User: The target is a bacterial DUF1858 domain-containing protein.

Target sequence: MIRKEMKIEDVLRKFPQTVAVFQRFGIDCADCQLSQYEDLEHGAKVHKIHLETLLKGLNDSLKT

Starting antibody Fv, with heavy (HC) and light (LC) chains each numbered sequentially: VH: EVKLEESGGGLVQPGGSMKLSCVASGFTFSLSVMNWVRQSPEKGLEWVAEINISAVPSGTHYAESVKGRFTISRDDSKSSVYLQMNNLRPEDTGIYYCTRGLGSRRAYWGQGTLVTVSA VL: DIVLTQSPASLAVSLGQRATISCRASESVSEGDVSFMNWFQQKPGQPPKLLIYSASNLGSGVPARFSGSGSGTDFSLNIHPMEEDDIAMYFCQQSGGYPRTFGGGTKLEIK

The two are predicted to dock like this:
């Protein structure tokens, strides 16, 4: 389960299917030299994305 | 900086085949969902196909009008996305754009390659 | 398919004034508080360029005189103040569902 405290880099490494979710929400992982310490909560705030909706989208992608 | 360079367009007769290529640079291609989008005066902008990153099985989607005739593919070692187009029709005529994303903050479109399907 | 209807098809606006372009979707393009409606600008001989993503967020490098609003099925693009550089075609685009679809476009001119 993906939680708000998880680092974006770790989420991408562990769950590569989340790339398309991030991109649909406007987060371009392909440009990432993201800080290893940026978590989902900070990323959502920076990109002006509703955190709970993003978390739902990310976790839904795990339910192939 | 981000670059997407399409190639392979040209004139082709109905029923013919053509393969488009798009070479990417300036970003981590293997972490990008890529699209083909076409544009014509008659139909405007029309999304054609999407390909997810290689780690996702069955990560392709197609517009109904091209399903069964077009195949999107990628080669991450060459930072390239392709569109194989078979059994071409006059209504496939247009400028074909390769895109990185559609609605992401840094979405980018190439300059396009013209495909003309005419008898 | 989610059909996007833009209005007006053509719009002339005086320099310095506000231009407003509407886009209506045939079904909701929102999930929770996030709307998957994007806006593109296209000048002659150029590919489309992203202006607005997720209804209201500015694309990279896009001037603050562009803004977007709306949710569900009804969306707007605003340009204020109108500048000569803004003469272009404008398209809405939804990523709420497959297939991805575009609006028919709005031609923006100087009055």
């Amino acid at each position: 389960m993906i939680r708000k405290e998880m680092k974006i880099e770790d989420v991408l490494r562990k769950f590569p299917q989340t790339v398309a979710v991030f991109q649909r929400f406007g987060i371009d992982c392909a440009d990432c030299q993201l800080s290893q310490y940026e978590d989902l909560e900070h990323g959502a705030k920076v990109h002006k994305i509703h955190l709970e909706t993003l978390l739902k989208g990310l976790n839904d992608s795990l339910k192939t | 900086e981000v670059k997407l360079e399409e190639s392979g367009g040209g004139l082709v007769q109905p029923g013919g085949s053509m393969k488009l290529s798009c070479v990417a640079s300036g970003f981590t291609f293997s972490l990008s969902v890529m699209n083909w989008v076409r544009q014509s005066p008659e139909k405007g902008l029309e999304w054609v196909a999407e390909i997810n990153i290689s780690a996702v099985p069955s990560g392709t989607h197609y517009a109904e009008s091209v399903k069964g005739r077009f195949t999107i593919s990628r080669d991450d070692s060459k930072s390239s996305v392709y569109l194989q187009m078979n059994n071409l029709r006059p209504e496939d005529t247009g400028i074909y754009y390769c895109t990185r994303g559609l609605g992401s903050r840094r979405a980018y479109w190439g300059q396009g390659t013209l495909v003309t399907v005419s008898a | 398919d989610i059909v996007l209807t833009q209005s007006p098809a053509s719009l002339a606006v005086s320099l310095g004034q506000r231009a407003t372009i509407s886009c209506r979707a045939s079904e909701s393009v929102s999930e929770g508080d996030v709307s998957f409606m994007n806006w593109f600008q296209q000048k002659p001989g150029q590919p489309p360029k992203l202006l607005i993503y997720s209804a209201s967020n500015l694309g990279s490098g896009v001037p603050a005189r562009f803004s977007g609003s709306g949710s569900g099925t009804d969306f707007s693009l605003n340009i204020h103040p109108m500048e000569e550089d803004d003469i272009a075609m404008y398209f809405c685009q939804q990523s709420g569902g497959y297939p991805r679809t575009f609006g028919g476009g709005t031609k923006l001119e100087i009055k």

Expert: All structures and binding effects here are computed predictions, not measurements.

User: Would I regret ordering HC T28S, HC V33E and LC V34Y together?

Expert: Probably; predicted binding gets much worse. In the starting template, HC T28 hydrogen-bonds to target A30, HC V33 rests against target A20 and Q23, and LC V34 meets target F25 and T53. Charge or bulk may not suit those valine sites, but the variant has no reliable pose to check.

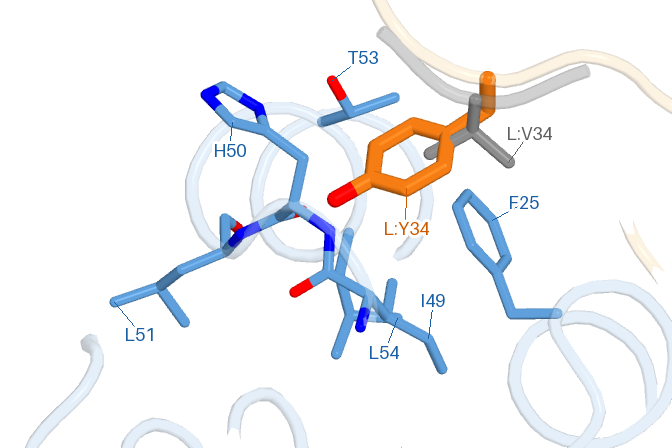
LC V34Y on the template's pose near target F25 and T53, with the old side chain gray, the new one orange and target residues blue. Dashes in these pictures mark polar contacts in a single prediction; the text counts only contacts that most of the models share.

User: Label HC S32Q, HC N52F and LC G96N as gain, loss or neutral.

Expert: A large predicted loss. HC S32 and N52 only graze the target, while the LC G96 backbone bonds to target R24. All grow, so crowding is possible, though no dependable complex emerges.

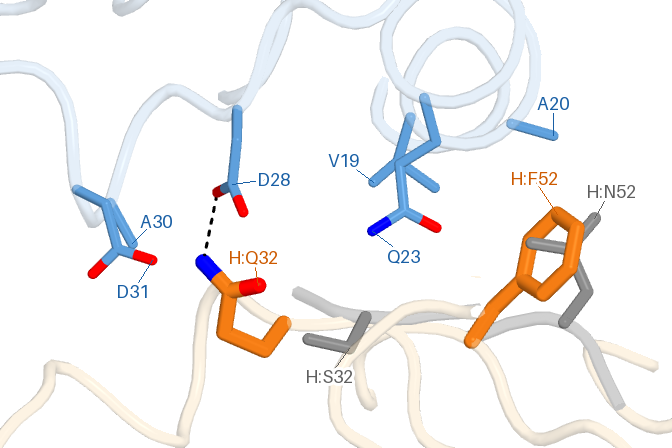
HC S32Q and N52F near target A20, Q23 and A30.

User: Say we engineer in HC G101Y, HC S104G and LC N57T. What happens to binding?

Expert: It is predicted to fall sharply. HC S104G removes a side chain that hydrogen-bonds to target D28, while the other positions are marginal contacts. Placement becomes uncertain, and no single mutation can be blamed.

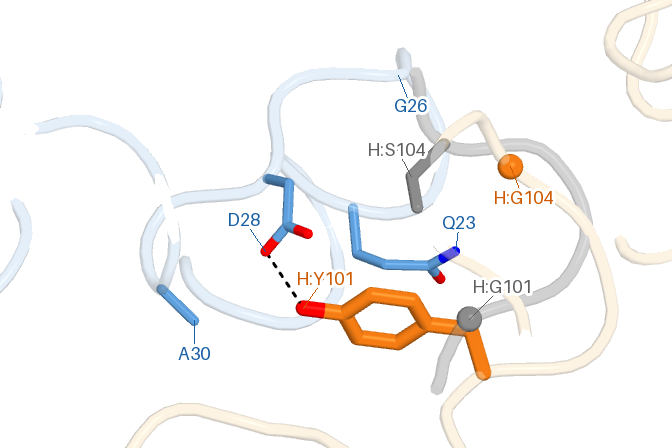
HC S104G and G101Y near target Q23, G26 and D28.

User: Would HC T28R outcompete the template?

Expert: Yes, it is predicted to. Arginine gives up threonine's side-chain hydrogen bond to target A30 but keeps the backbone bond and packing there. It also reaches target C32 and forms a salt bridge with target E9, which probably explains the gain. This becomes the template.

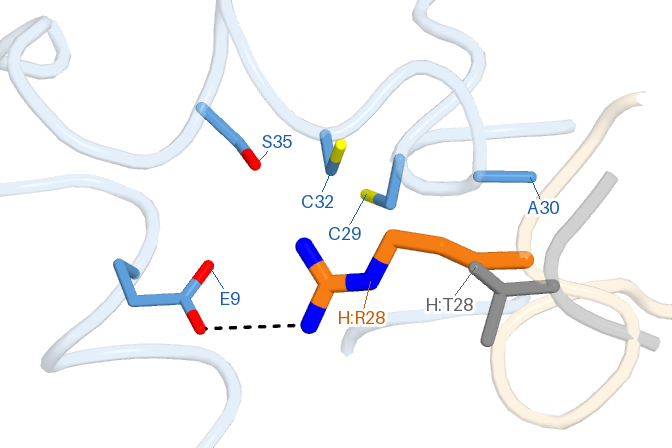
HC T28R near target E9, A30 and C32.

User: Would I regret HC I53L, HC S104Y and LC S95G?

Expert: Probably; expected binding drops steeply. HC L53 and LC G95 keep their predecessors' contacts, and HC Y104 still bonds to target D28 while trading target G26 for I27. Backbone hydrogen bonds disappear between HC R106 and target D28, and between LC D33 and target T53, but new packing appears too. The contacts don't explain so large a drop.

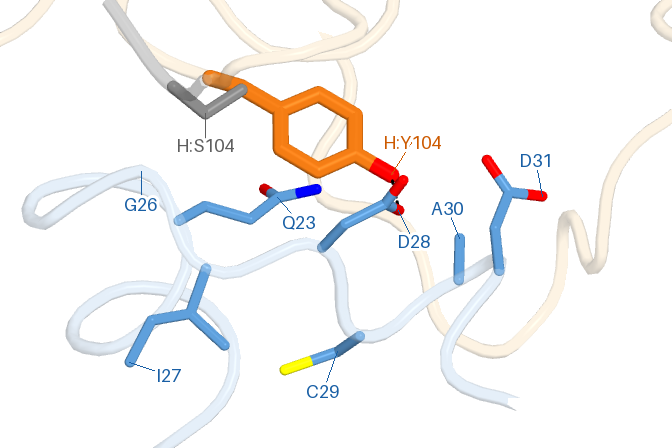
HC S104Y near target Q23, I27 and D28.

User: How would you label HC S32M, HC S104V, LC F36M and LC S54K?

Expert: A predicted gain, and the new template. HC M32 lies against target Q23 and A30, which serine only brushed. HC V104 swaps a hydrogen bond to target D28 for packing, and LC M36 still covers target R24 and F25. LC K54 reaches much further than serine, bonding to the backbone of target F25 and H47.

Elsewhere, HC R100 switches its salt bridge from target D31 to D28, and HC R105 and R106 lose backbone bonds. Closer packing and the lysine's bonds may outweigh those losses, but the credit is shared.

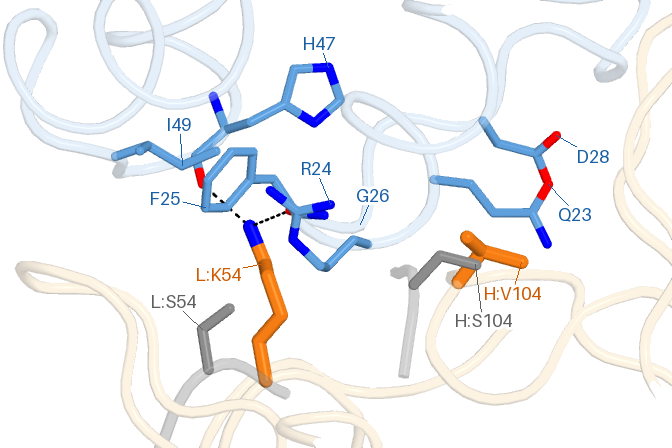
HC S104V and LC S54K near target Q23, F25, G26, D28 and H47.

User: Say we introduce HC G103L. Gain, loss or no change?

Expert: A large computed loss, with no trustworthy pose. The glycine skims target Q23 and G26. Leucine may not fit there, or this CDR-H3 loop may need glycine's backbone freedom.

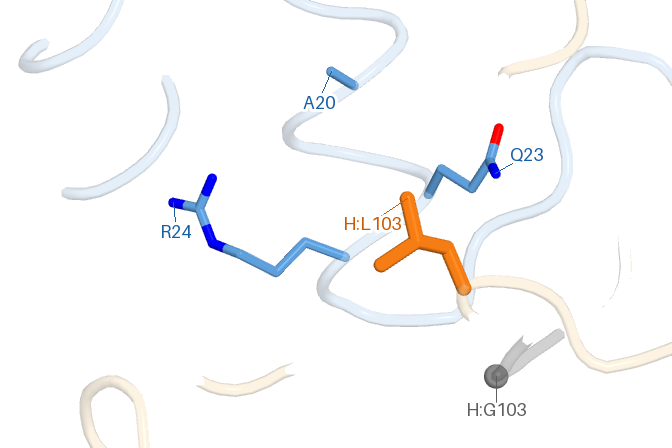
HC G103L on the template's pose near target A20, Q23 and R24.

User: Would HC V104T with LC G32E, D33N and Y53P beat the template?

Expert: No, it is predicted to lose badly. These mutations disturb HC V104 and LC Y53, both against target G26, and neutralize LC D33, which bonds to target H50 and T53. LC G32 is peripheral. The modelled complex is too uncertain to separate their effects.

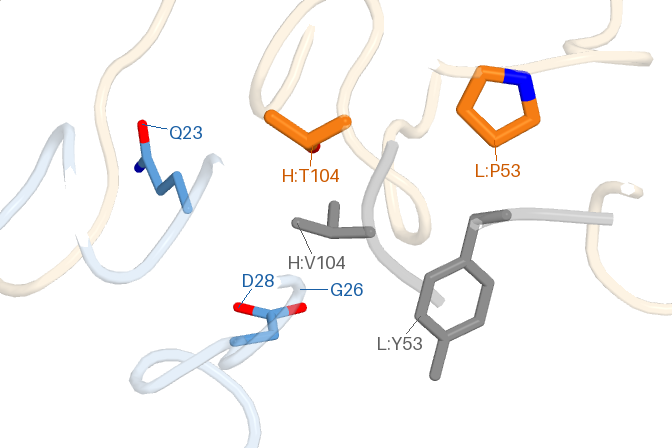
HC V104T and LC Y53P near target Q23, G26 and D28.

User: Are HC L31S, HC R105Y, LC E31P and LC G32R an order I'd regret?

Expert: Probably; predicted binding is far weaker. Serine shortens HC L31 where it meets target C29 and A30, and proline cannot make the salt bridge from LC E31 to target R24. The other positions contribute little contact. Either change could matter, but no convincing pose forms.

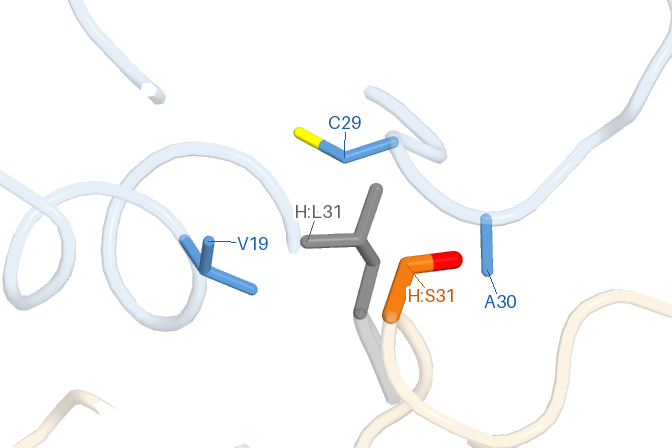
HC L31S on the template's pose near target C29 and A30.

User: Gain, loss or neutral for HC R28S, HC V104Q, LC D33S and LC N57Q?

Expert: Loss, and a large one in the predictions. HC 28 gives up the charge that pairs with target E9, HC 104 becomes longer and polar, and LC 33 loses its carboxylate. LC N57 only grazes target K48. The new contacts cannot be read reliably.

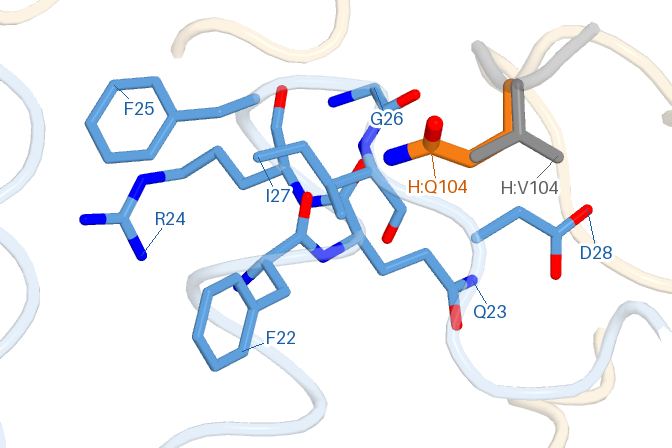
HC V104Q on the template's pose near target Q23, G26 and D28.

User: Suppose we make HC S58N alone. How does binding respond?

Expert: It is predicted to worsen greatly. Neither serine nor asparagine holds a lasting contact with the target, so the contacts offer no explanation.

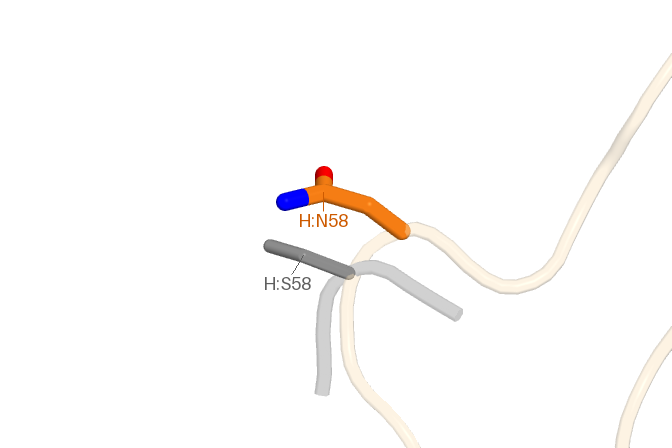
HC S58N, with no target residue close enough to draw.

User: Would HC R106K, LC E31D and LC D33G outcompete the template?

Expert: No, the variant is expected to fall far behind, and its pose is unresolved. The first two keep their charges but alter the reach of salt bridges to target D31 and R24, respectively. Glycine removes the side chain beside target H50 and T53. Geometry may matter as well as charge, though this round cannot isolate that.

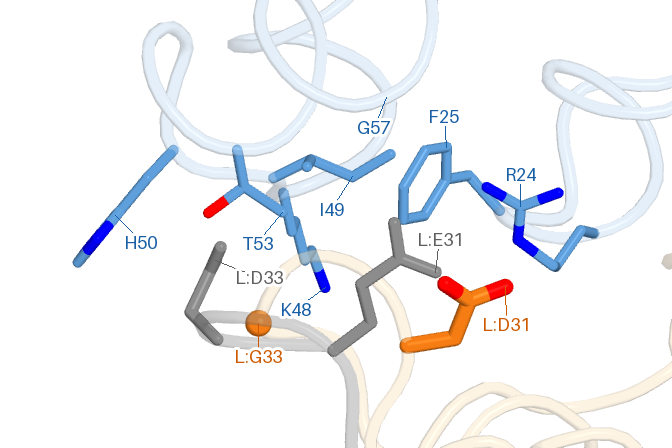
LC E31D and D33G on the template's pose near target R24, H50 and T53.

User: Would I regret LC D33P?

Expert: Probably; modelled binding is much worse. Aspartate nestles against target I49 and H50 and hydrogen-bonds to H50 and T53, whereas proline keeps no stable contact. The salt bridge from LC E31 to target R24 also goes, as does some HC packing against target A20 and Q23. Proline lacks both a polar side chain and a backbone NH, and may reshape CDR-L1 enough to shift the whole interface.

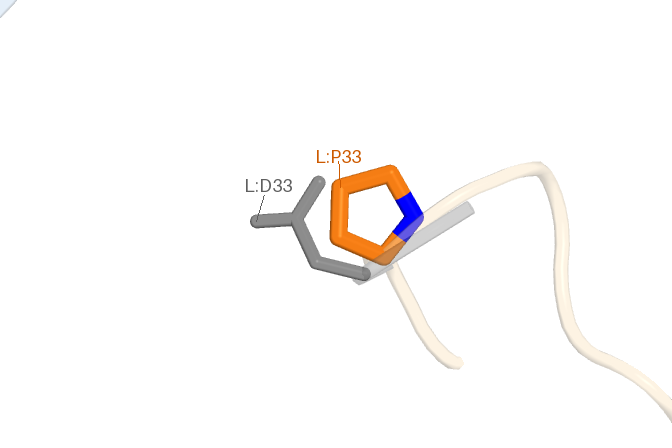
LC D33P, with the old binder laid onto the new pose and no target residue close enough to draw.

User: What label goes on HC N52D, HC S58N and LC S95N?

Expert: A predicted gain, so this becomes the template. HC 52 still just brushes target A20, and the other two positions stay out of steady contact. HC V56 newly touches target P16, but that hardly explains the result. HC S58N does badly alone, so its effect seems to depend on its companions.

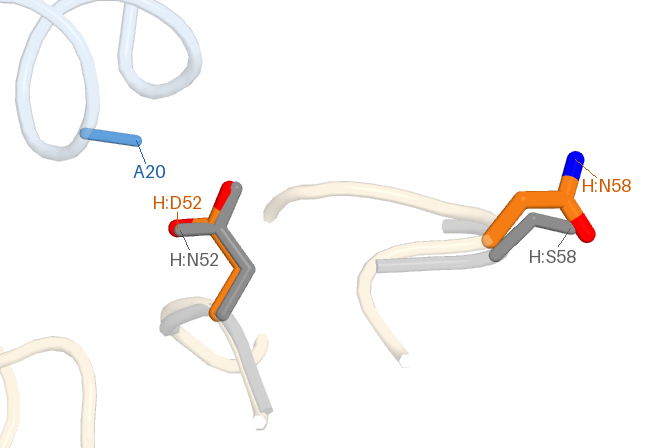
HC N52D and S58N with target A20.

User: Say we add HC R28F, HC G101S and LC K54R. Better, worse or unchanged?

Expert: Far worse, by prediction. Phenylalanine cannot form a salt bridge with target E9, and arginine's broader tip may not reproduce lysine's bonds to target F25 and H47. HC G101 only skims target Q23. With no credible pose, these remain guesses.

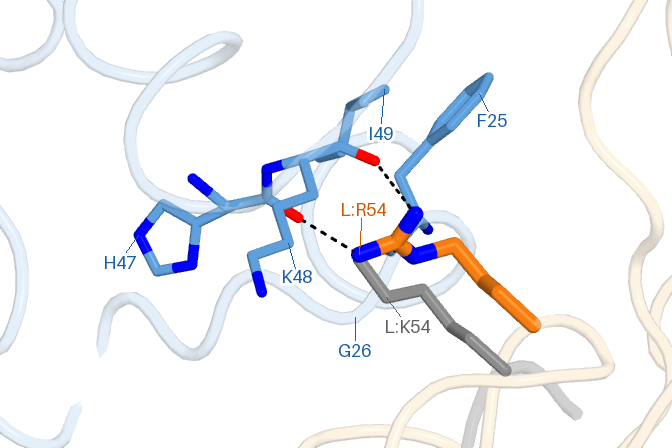
LC K54R near target F25, G26 and H47.

User: Would HC R28H, L31A and I53V with LC D33T beat the template?

Expert: No, it is expected to lose heavily. Histidine is shorter and mostly neutral, probably a poor partner for target E9. HC 31 and 53 shrink beside target A30 and P16, respectively, and LC 33 again loses its charge. The modelling cannot place this variant securely.

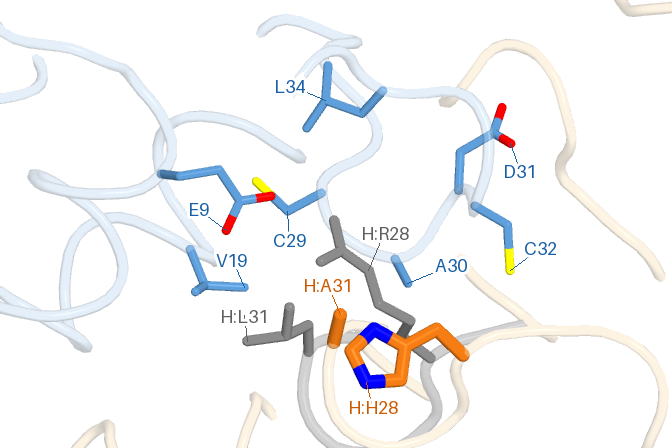
HC R28H and L31A on the template's pose near target E9 and A30.

User: Would I regret HC G26L, L31N, D52N and V56P?

Expert: Probably; predicted binding declines sharply, without a settled pose. HC L31 turns polar beside target A30, and proline replaces the valine against target P16 and Q17. HC G26 and D52 make only glancing contact. Packing or loop shape could be responsible.

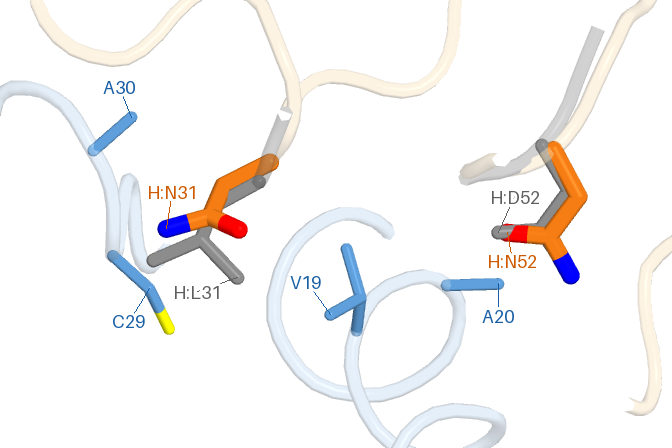
HC L31N and D52N near target A20 and A30.

User: Which design is best overall?

Expert: The current template, with HC T28R, S32M, N52D, S58N and S104V, and LC F36M, S54K and S95N. It is predicted to bind far better than the start, with a confidently modelled interface.

Final sequences: VH: EVKLEESGGGLVQPGGSMKLSCVASGFRFSLMVMNWVRQSPEKGLEWVAEIDISAVPNGTHYAESVKGRFTISRDDSKSSVYLQMNNLRPEDTGIYYCTRGLGVRRAYWGQGTLVTVSA VL: DIVLTQSPASLAVSLGQRATISCRASESVSEGDVSMMNWFQQKPGQPPKLLIYKASNLGSGVPARFSGSGSGTDFSLNIHPMEEDDIAMYFCQQNGGYPRTFGGGTKLEIK

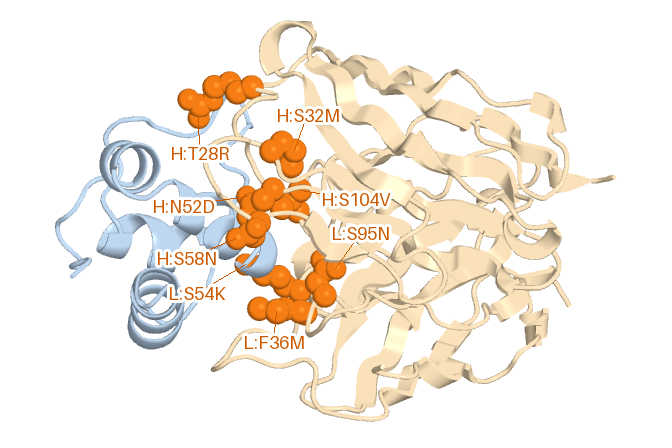
The whole final complex, target pale blue and binder pale orange, with side chains that differ from the start as orange spheres.

User: What does this target want from a binder?

Expert: The predictions favor well-placed charges around close packing. Arginines at HC 28, 100 and 106 pair with target E9, D28 and D31, respectively, and LC E31 pairs with target R24. LC D33 hydrogen-bonds to target H50 and T53, and LC K54 to the backbone of target F25 and H47.

Nonpolar side chains supply the packing: HC F27, L31 and M32 around target A30, HC V33 and V104 at target Q23, HC I53, A55 and V56 at target P16, and LC V34 and M36 at target F25.

Single mutations give the firmest evidence, favoring arginine at HC 28 and disfavoring leucine at HC 103, proline at LC 33 and, on its own, asparagine at HC 58. Grouped mutations suggest, less certainly, avoiding changes that shorten or neutralize the charged contacts, or make the packing residues polar.